Engineer: A tryptophan in a loop, flanked by an aspartate, is the landmark of this site on a DUF4259 domain-containing protein from Janibacter.

The target sequence is: MILDEVLSAVQDDWVAEVEIYSLCLEAMSEEAGHDPDPVDVRAAAIEVAAGGVEQGLLVAGDLTRSGFVAWDLSPQESVARLREAWLGAAHPDVDWGEVAWFDSTEAGDARAGQSTSHS

Our starting design, a 92-residue minibinder, is: SIIFMRVYRFRLSDGEIYRLLLRQTSDGHIEVTLLLPDLTKITVTSPMPVSGSREALEEVFEELLEQLLEAAEIADDEEELIELMEEIIESQ

Folding the sequences together gives this model.
């Protein structure tokens, strides 16, 4: 599951949207045996990020010099914001933090531990 | 076109996390963006474009990534990492 790879990555440090795109690109390339359309990769990455936020596993926000600052939005509002920003970007494979940064929730941390079986 | 993309994280000897974004520009050049711990972005673009089969481009990107990761192991600090990265990319 791509979401589980995101949750694992966030245990080490905050994750940007482009990292989710990259994980989706790698998985879709391997499954298809050829390069997927960047528009399709963006769509998949949006659904991974949205799913993580909707399930209460991820929090969307901004990364600042003083650390991660969660958006002051409900999960549904955060999903709407990240969809609008990503779909509105000039290129599907956006740059570091152009759309959002992500931290994990307590539930997200617990799920990451179950995925490794060594938590 | 952004056909090839690689994202990497690594921890330098200073204990901080650095992030790399490697991709091909629409005109075929290799572009590398290093995200520093203070969120400053350093972008370096190869002087020559790269072309070839998908397999050939994959080999170029894998070799480049290997060189960048070796630089990360050698670098004593952020400044040296940036200098090594610039040297590697500008030789492409």
């Amino acid at each position: 599951m791509i979401l589980d790879e995101v949750l694992s990555a966030v245990q080490d440090d905050w994750v940007a949207e482009v990292e989710i795109y990259s994980l989706c690109l790698e998985a879709m390339s391997e499954e298809a045996g050829h390069d997927p359309d960047p528009v399709d990769v963006r769509a998949a990455a949006i659904e991974v990020a949205a799913g993580g936020v909707e399930q209460g596993l991820l929090v969307a926000g901004d990364l600042t010099r003083s650390g991660f600052v969660a958006w002051d939005l409900s999960p549904q509002e955060s999903v709407a914001r990240l969809r609008e920003a990503w779909l509105g970007a000039a290129h599907p494979d956006v740059d570091w933090g152009e759309v959002a940064w992500f931290d994990s929730t307590e539930a997200g941390d617990a799920r990451a531990g179950q995925s490794t079986s060594h938590s | 076109s952004i056909i090839f993309m690689r994202v990497y994280r690594f921890r330098l000897s200073d204990g901080e996390i650095y992030r790399l974004l490697l991709r091909q520009t629409s005109d075929g050049h290799i572009e590398v963006t290093l995200l520093l711990p203070d969120l400053t972005k350093i972008t370096v673009t190869s002087p020559m474009p790269v072309s070839g089969s998908r397999e050939a481009l994959e080999e170029v990107f894998e070799e480049l990534l290997e060189q960048l990761l070796e630089a990360a192991e050698i670098a004593d600090d952020e400044e040296e990492l940036i200098e090594l990265m610039e040297e590697i990319i500008e030789s492409q």

How does it sit?

Analyst: Its strands lie against that tryptophan, target Trp96, and the acidic surface nearby. Every structure and outcome here is a prediction, with no affinity measurement behind it.

Engineer: The first candidate mutates binder Leu21, Leu35 and Leu39 to Tyr. On the target, Leu21 touches Val18 and Trp96, Leu35 touches Trp96 and Trp101, and Leu39 touches Leu63 and Thr64. What happens?

Analyst: Predicted affinity is lower. The tyrosines add hydrogen bonds to target Asp95 and the Val94 backbone, but binder Arg23 loses target Asp93. Three larger rings may crowd the interface, though none can be blamed individually.

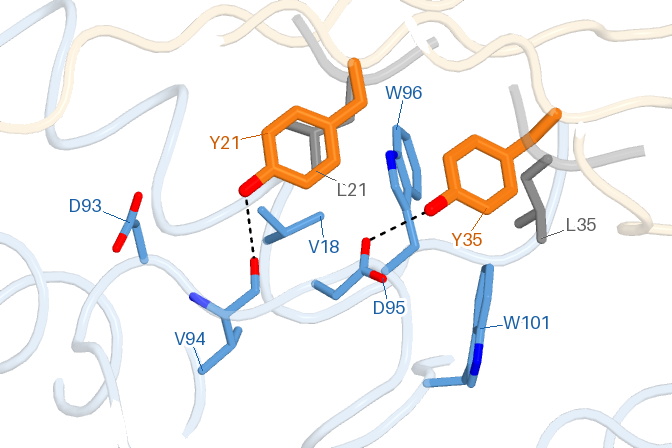
Leu21 and Leu35 to Tyr near target Val18, Trp96 and Trp101, with old side chains gray, new ones orange and target residues blue. These views use one predicted model apiece and draw its polar contacts as dashes; only those that persist from model to model count as bonds in the text.

Engineer: What about Leu21 to Ser alone, on strand 2 against target Val18 and Trp96?

Analyst: It is superior by the score and becomes the incumbent, our best so far. Serine keeps Trp96 and gives up Val18. Perhaps a smaller residue eases the fit, but the contacts show no gain.

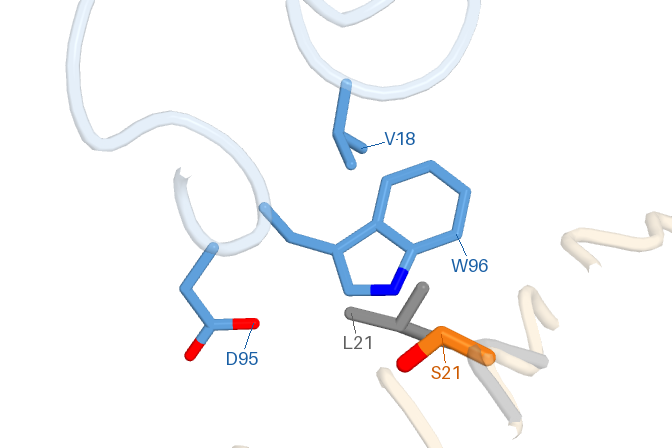
Leu21 to Ser near target Val18, Asp95 and Trp96.

Engineer: And Leu35 to Asn, where strand 3 meets target Trp96 and Trp101?

Analyst: The predicted effect is strongly negative. Asparagine touches only Trp96, and a polar amide probably covers aromatic rings less well than leucine.

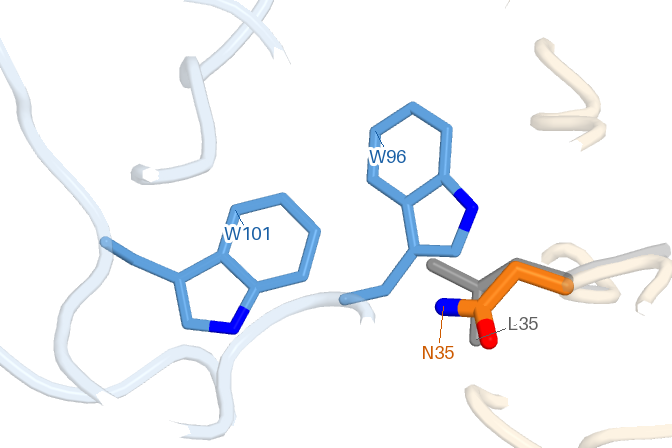
Leu35 to Asn beside target Trp96 and Trp101.

Engineer: Suppose Leu35 to Lys goes against those same tryptophans?

Analyst: That is predicted to diminish binding greatly. Target Trp101 is again lost, and binder Lys41 lets go of target Trp96. This spot seems to suit a branched hydrocarbon better than a charge.

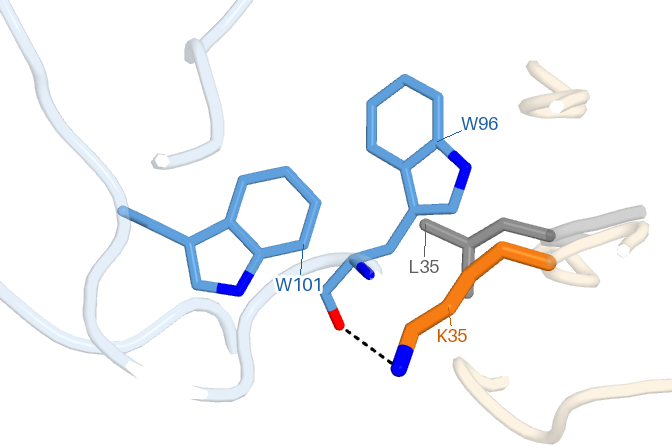
Leu35 to Lys beside target Trp96 and Trp101.

Engineer: How does Ser21 to Pro fare, at the serine touching target Trp96?

Analyst: It is far inferior by the score. Proline still touches Trp96, but binder Arg9 loses hydrogen bonds to the backbone of target Asp13 and Trp14. Lacking an amide hydrogen, proline may distort the sheet.

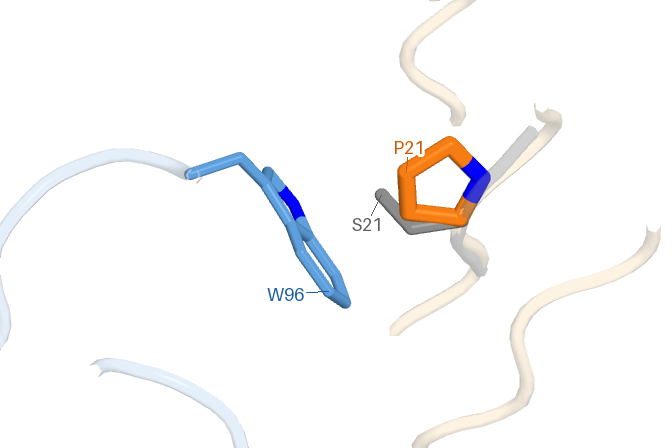
Ser21 to Pro near target Trp96, with the old binder laid onto the new pose.

Engineer: Arg54, on helix 1, forms a salt bridge with target Asp35. What does Arg54 to Ser do?

Analyst: Predicted affinity is essentially unchanged, so the incumbent stays. Serine only grazes Asp35, suggesting that the bridge contributes little.

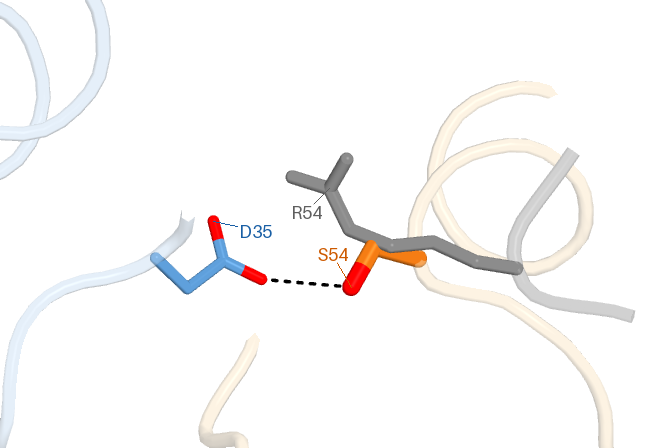
Arg54 to Ser near target Asp35.

Engineer: Now Arg9 to Phe, on strand 1. The arginine pairs with target Glu19 and hydrogen-bonds to the backbone of target Ala9, Asp13 and Trp14.

Analyst: Predicted affinity is much lower. Phenylalanine merely rests on target Asp12, and binder Arg19 loses its bond to target Trp14. The site apparently needs the arginine's charge and hydrogen-bond donors.

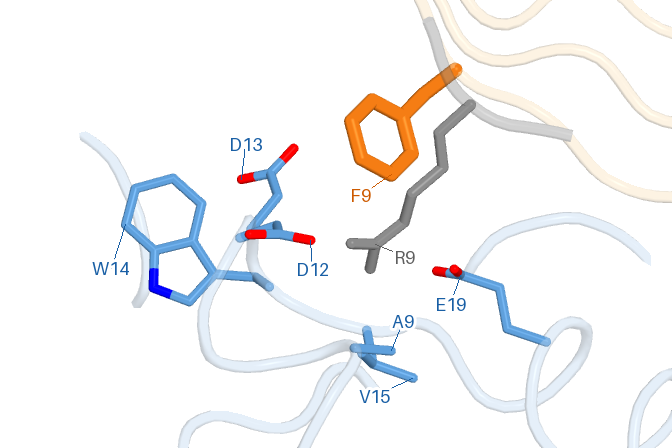
Arg9 to Phe among target Ala9, Asp12, Asp13, Trp14 and Glu19.

Engineer: And Arg19 to Glu, on strand 2? That arginine pairs with target Asp13, bonds to the Trp14 backbone and lies against Trp96 and Trp101.

Analyst: The predicted effect is heavily negative, and the binder cannot be placed reliably. A carboxylate facing this acidic patch is probably repelled.

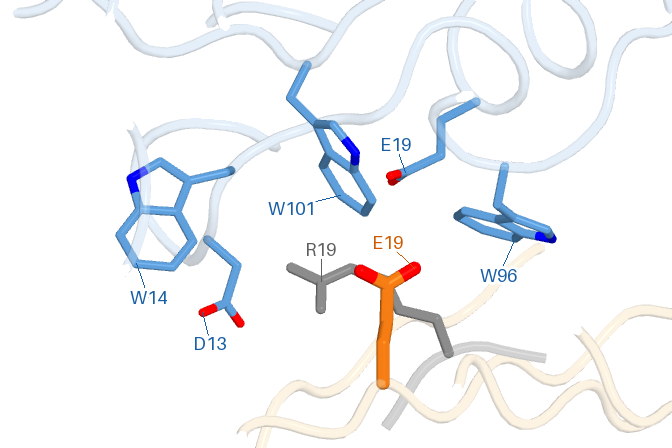
Arg19 to Glu near target Asp13, Trp14, Glu19, Trp96 and Trp101.

Engineer: Another candidate combines Arg19 to Glu with Ile3 to Thr and Thr33 to Asn. Ile3, in a loop, brushes target Asp35, while Thr33, on strand 3, brushes target Asp95 and Trp96.

Analyst: It is far inferior by the score, again without a trustworthy pose. The charge reversal could account for that, so we learn little about its companions.

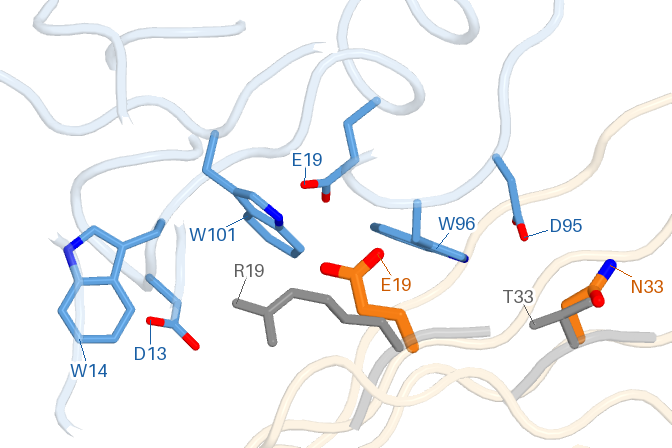
Arg19 to Glu and Thr33 to Asn near target Asp13, Asp95 and Trp96, with the variant laid onto the earlier pose.

Engineer: What of Phe10 to Leu, a strand 1 position without lasting target contact?

Analyst: It is predicted to boost binding and becomes the incumbent. Leucine makes no lasting contact either, so the interface offers no explanation. The binder's own packing may be involved.

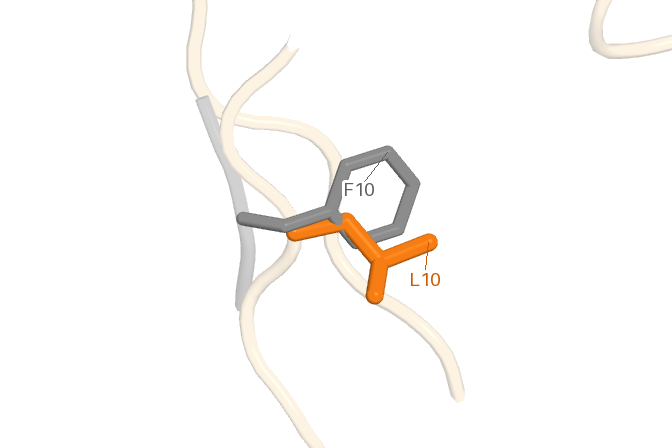
Phe10 to Leu, with no target residue close enough to draw.

Engineer: And Ile3 to Val alone, where the loop skims target Asp35?

Analyst: The predicted effect is neutral, and it is not kept. Valine, one carbon smaller, skims Asp35 just as lightly.

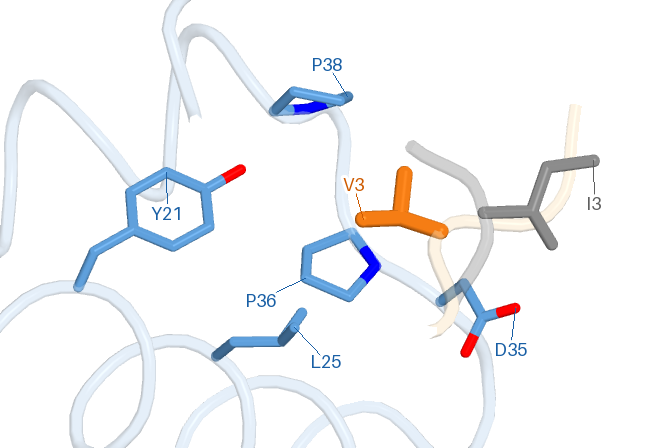
Ile3 to Val near target Leu25, Asp35 and Pro38.

Engineer: Take Ile3 to Val with Met5 to Ile and Ile17 to Arg. Met5, on strand 1, touches target Val18, Tyr21 and Ser22, and Ile17, on strand 2, touches target Asp13.

Analyst: This is level with the incumbent by the score, so nothing carries forward. Arg17 pairs with target Asp13 and bonds to the Asp12 backbone, while Ile5 keeps only target Tyr21 and Val3 has no lasting contact. Gains and losses may cancel.

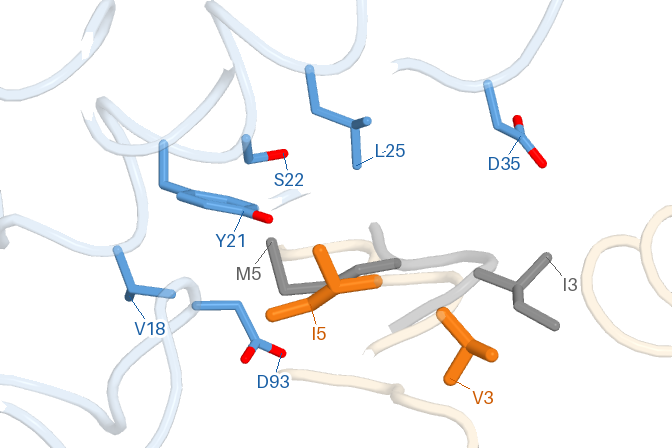
Met5 to Ile and Ile3 to Val near target Val18, Tyr21, Ser22 and Asp35.

Engineer: What if Ile3 to Val and Ile17 to Arg, near target Asp35 and Asp13 respectively, come with His29 to Met? His29, on strand 3, has no persistent target contact.

Analyst: Predicted affinity is higher, and all three enter the incumbent. Val3 now sits against target Leu25, Asp35 and Pro38, with a backbone hydrogen bond to Asp35. Arg17 pairs with target Asp13, while Met29 stays clear of the target. The new contacts plausibly help, but no single mutation can take the credit.

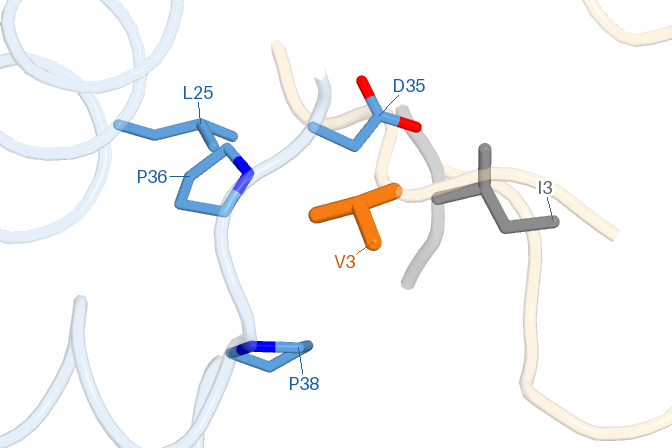
Ile3 to Val beside target Leu25, Asp35, Pro36 and Pro38.

Engineer: Next come Ile2 to Val, Met5 to Ile and Arg9 to Lys. Ile2, in the loop, grazes target Asp35, and Met5 touches target Val18, Tyr21 and Asp93. Arg9 holds its backbone bonds and pairs with target Asp12 and Glu19.

Analyst: Together they are predicted to diminish binding sharply. Lys9 keeps target Glu19 and Trp14 but drops Asp12 and the other backbone bonds. Ile5 shifts toward target Ser22 and Leu25, and binder Val3 loses target Leu25 and Asp35. Several losses probably add up.

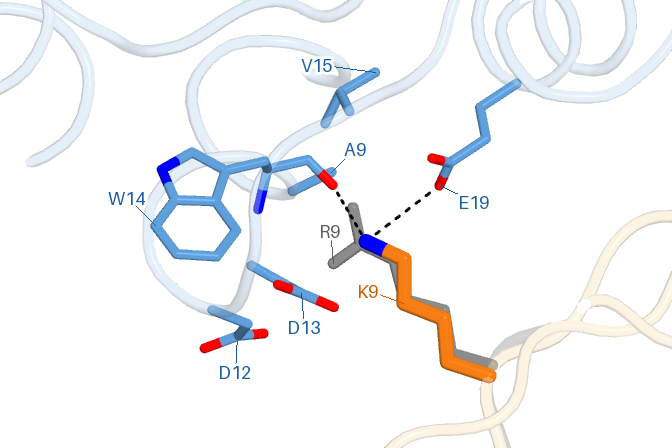
Arg9 to Lys among target Ala9, Asp12, Asp13, Trp14 and Glu19.

Engineer: And Ile2 to Val and Arg9 to Lys, from those same contacts, with Glu59 to Ala? Glu59, on helix 1, has no stable target contact.

Analyst: That candidate is inferior by the score. Lys9 pairs with target Asp13 and Glu19, but its only backbone bond is to Trp14. Binder Val3 again loses target Leu25 and Asp35, and Ala59 stays clear. The cause could be shared.

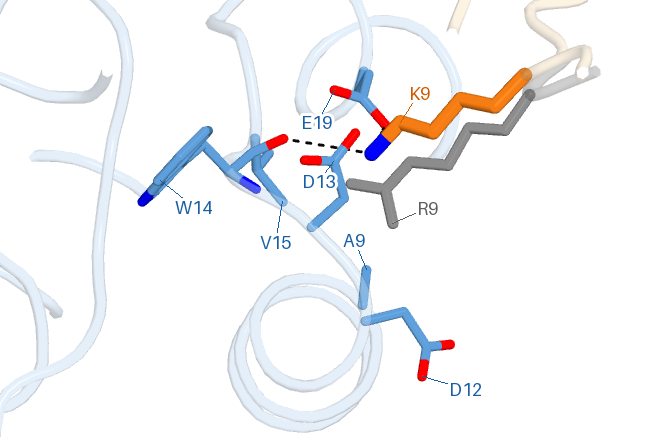
Arg9 to Lys near target Asp13, Trp14 and Glu19.

Engineer: How about Arg9 to Lys alone, in that cluster of target acids and backbone oxygens?

Analyst: The predicted effect is negative. Lysine makes salt bridges but loses the backbone bonds to target Ala9 and Asp13. Charge alone seems insufficient, since arginine's broad guanidinium group can reach more oxygens at once.

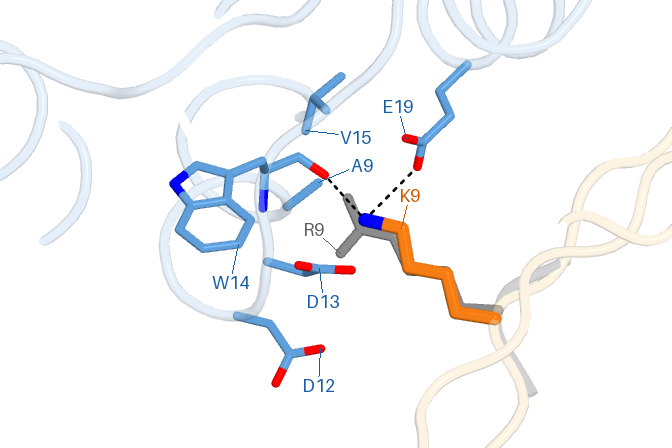
Arg9 to Lys beside target Ala9, Asp13, Trp14 and Glu19.

Engineer: Consider Val3 to Ala, Met5 to Glu and Ser21 to Thr. On the target, Val3 touches Leu25, Asp35 and Pro38, Met5 touches Val18, Tyr21 and Asp93, and Ser21 touches Trp96.

Analyst: Predicted affinity is far lower. Thr21 hydrogen-bonds to target Trp96, but Ala3 keeps only target Pro38, and Glu5 brings negative charge near target Asp93. Lost packing and repulsion are plausible causes, though inseparable here.

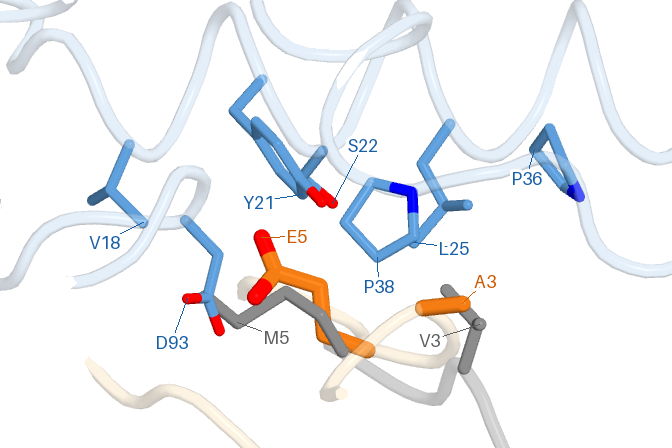
Met5 to Glu and Val3 to Ala near target Tyr21, Leu25, Pro38 and Asp93.

Engineer: What about Arg17 to Phe, at the salt bridge with target Asp13?

Analyst: It is predicted to diminish binding substantially. The ring lies against target Asp12 and Asp13 without offsetting their charge, and binder Val3 loses target Leu25 and Asp35. A bulky aromatic seems poorly matched to these acids.

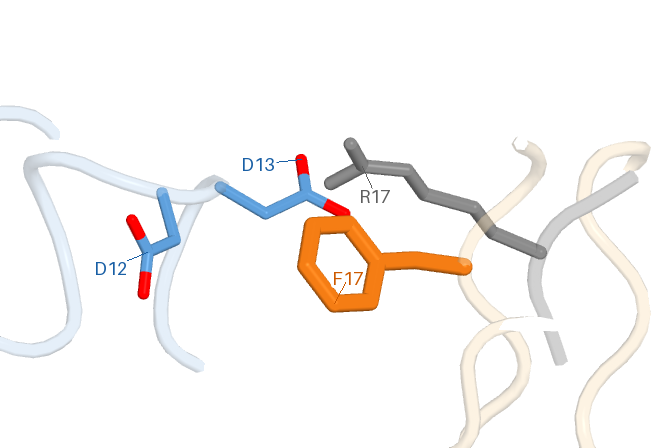
Arg17 to Phe beside target Asp12 and Asp13.

Engineer: Which design is best overall?

Analyst: The one carrying Ile3 to Val, Phe10 to Leu, Ile17 to Arg, Leu21 to Ser and His29 to Met. It is far superior to the start by the score, with a confidently predicted interface.

Its sequence is: SIVFMRVYRLRLSDGERYRLSLRQTSDGMIEVTLLLPDLTKITVTSPMPVSGSREALEEVFEELLEQLLEAAEIADDEEELIELMEEIIESQ

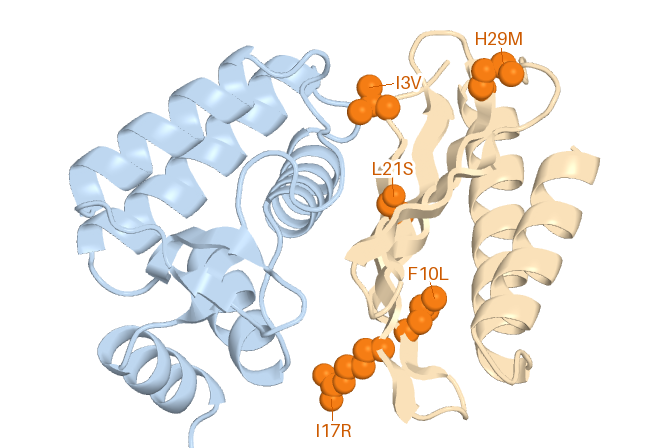
The final complex, with the target pale blue, the binder pale orange and the mutated side chains as orange spheres.

Engineer: So what does this target want from a binder?

Analyst: The predictions favor arginines at binder positions 9, 17 and 19, facing target Asp12, Asp13 and Glu19, with Arg9 and Arg19 also bonding to backbone oxygens. They favor leucine at binder position 35 across target Trp96 and Trp101, and a small serine at 21. Binder Val3, Met5, Val7 and Leu39 supply nonpolar packing, while Arg23 and Lys41 pair with target Asp93 and Asp95, though none of these has its role isolated. Binder Arg54 appears dispensable.

In the binder, they disfavor acids or aromatics facing the target's carboxylates, lysine in place of Arg9, polar replacements for Leu35, and proline at position 21.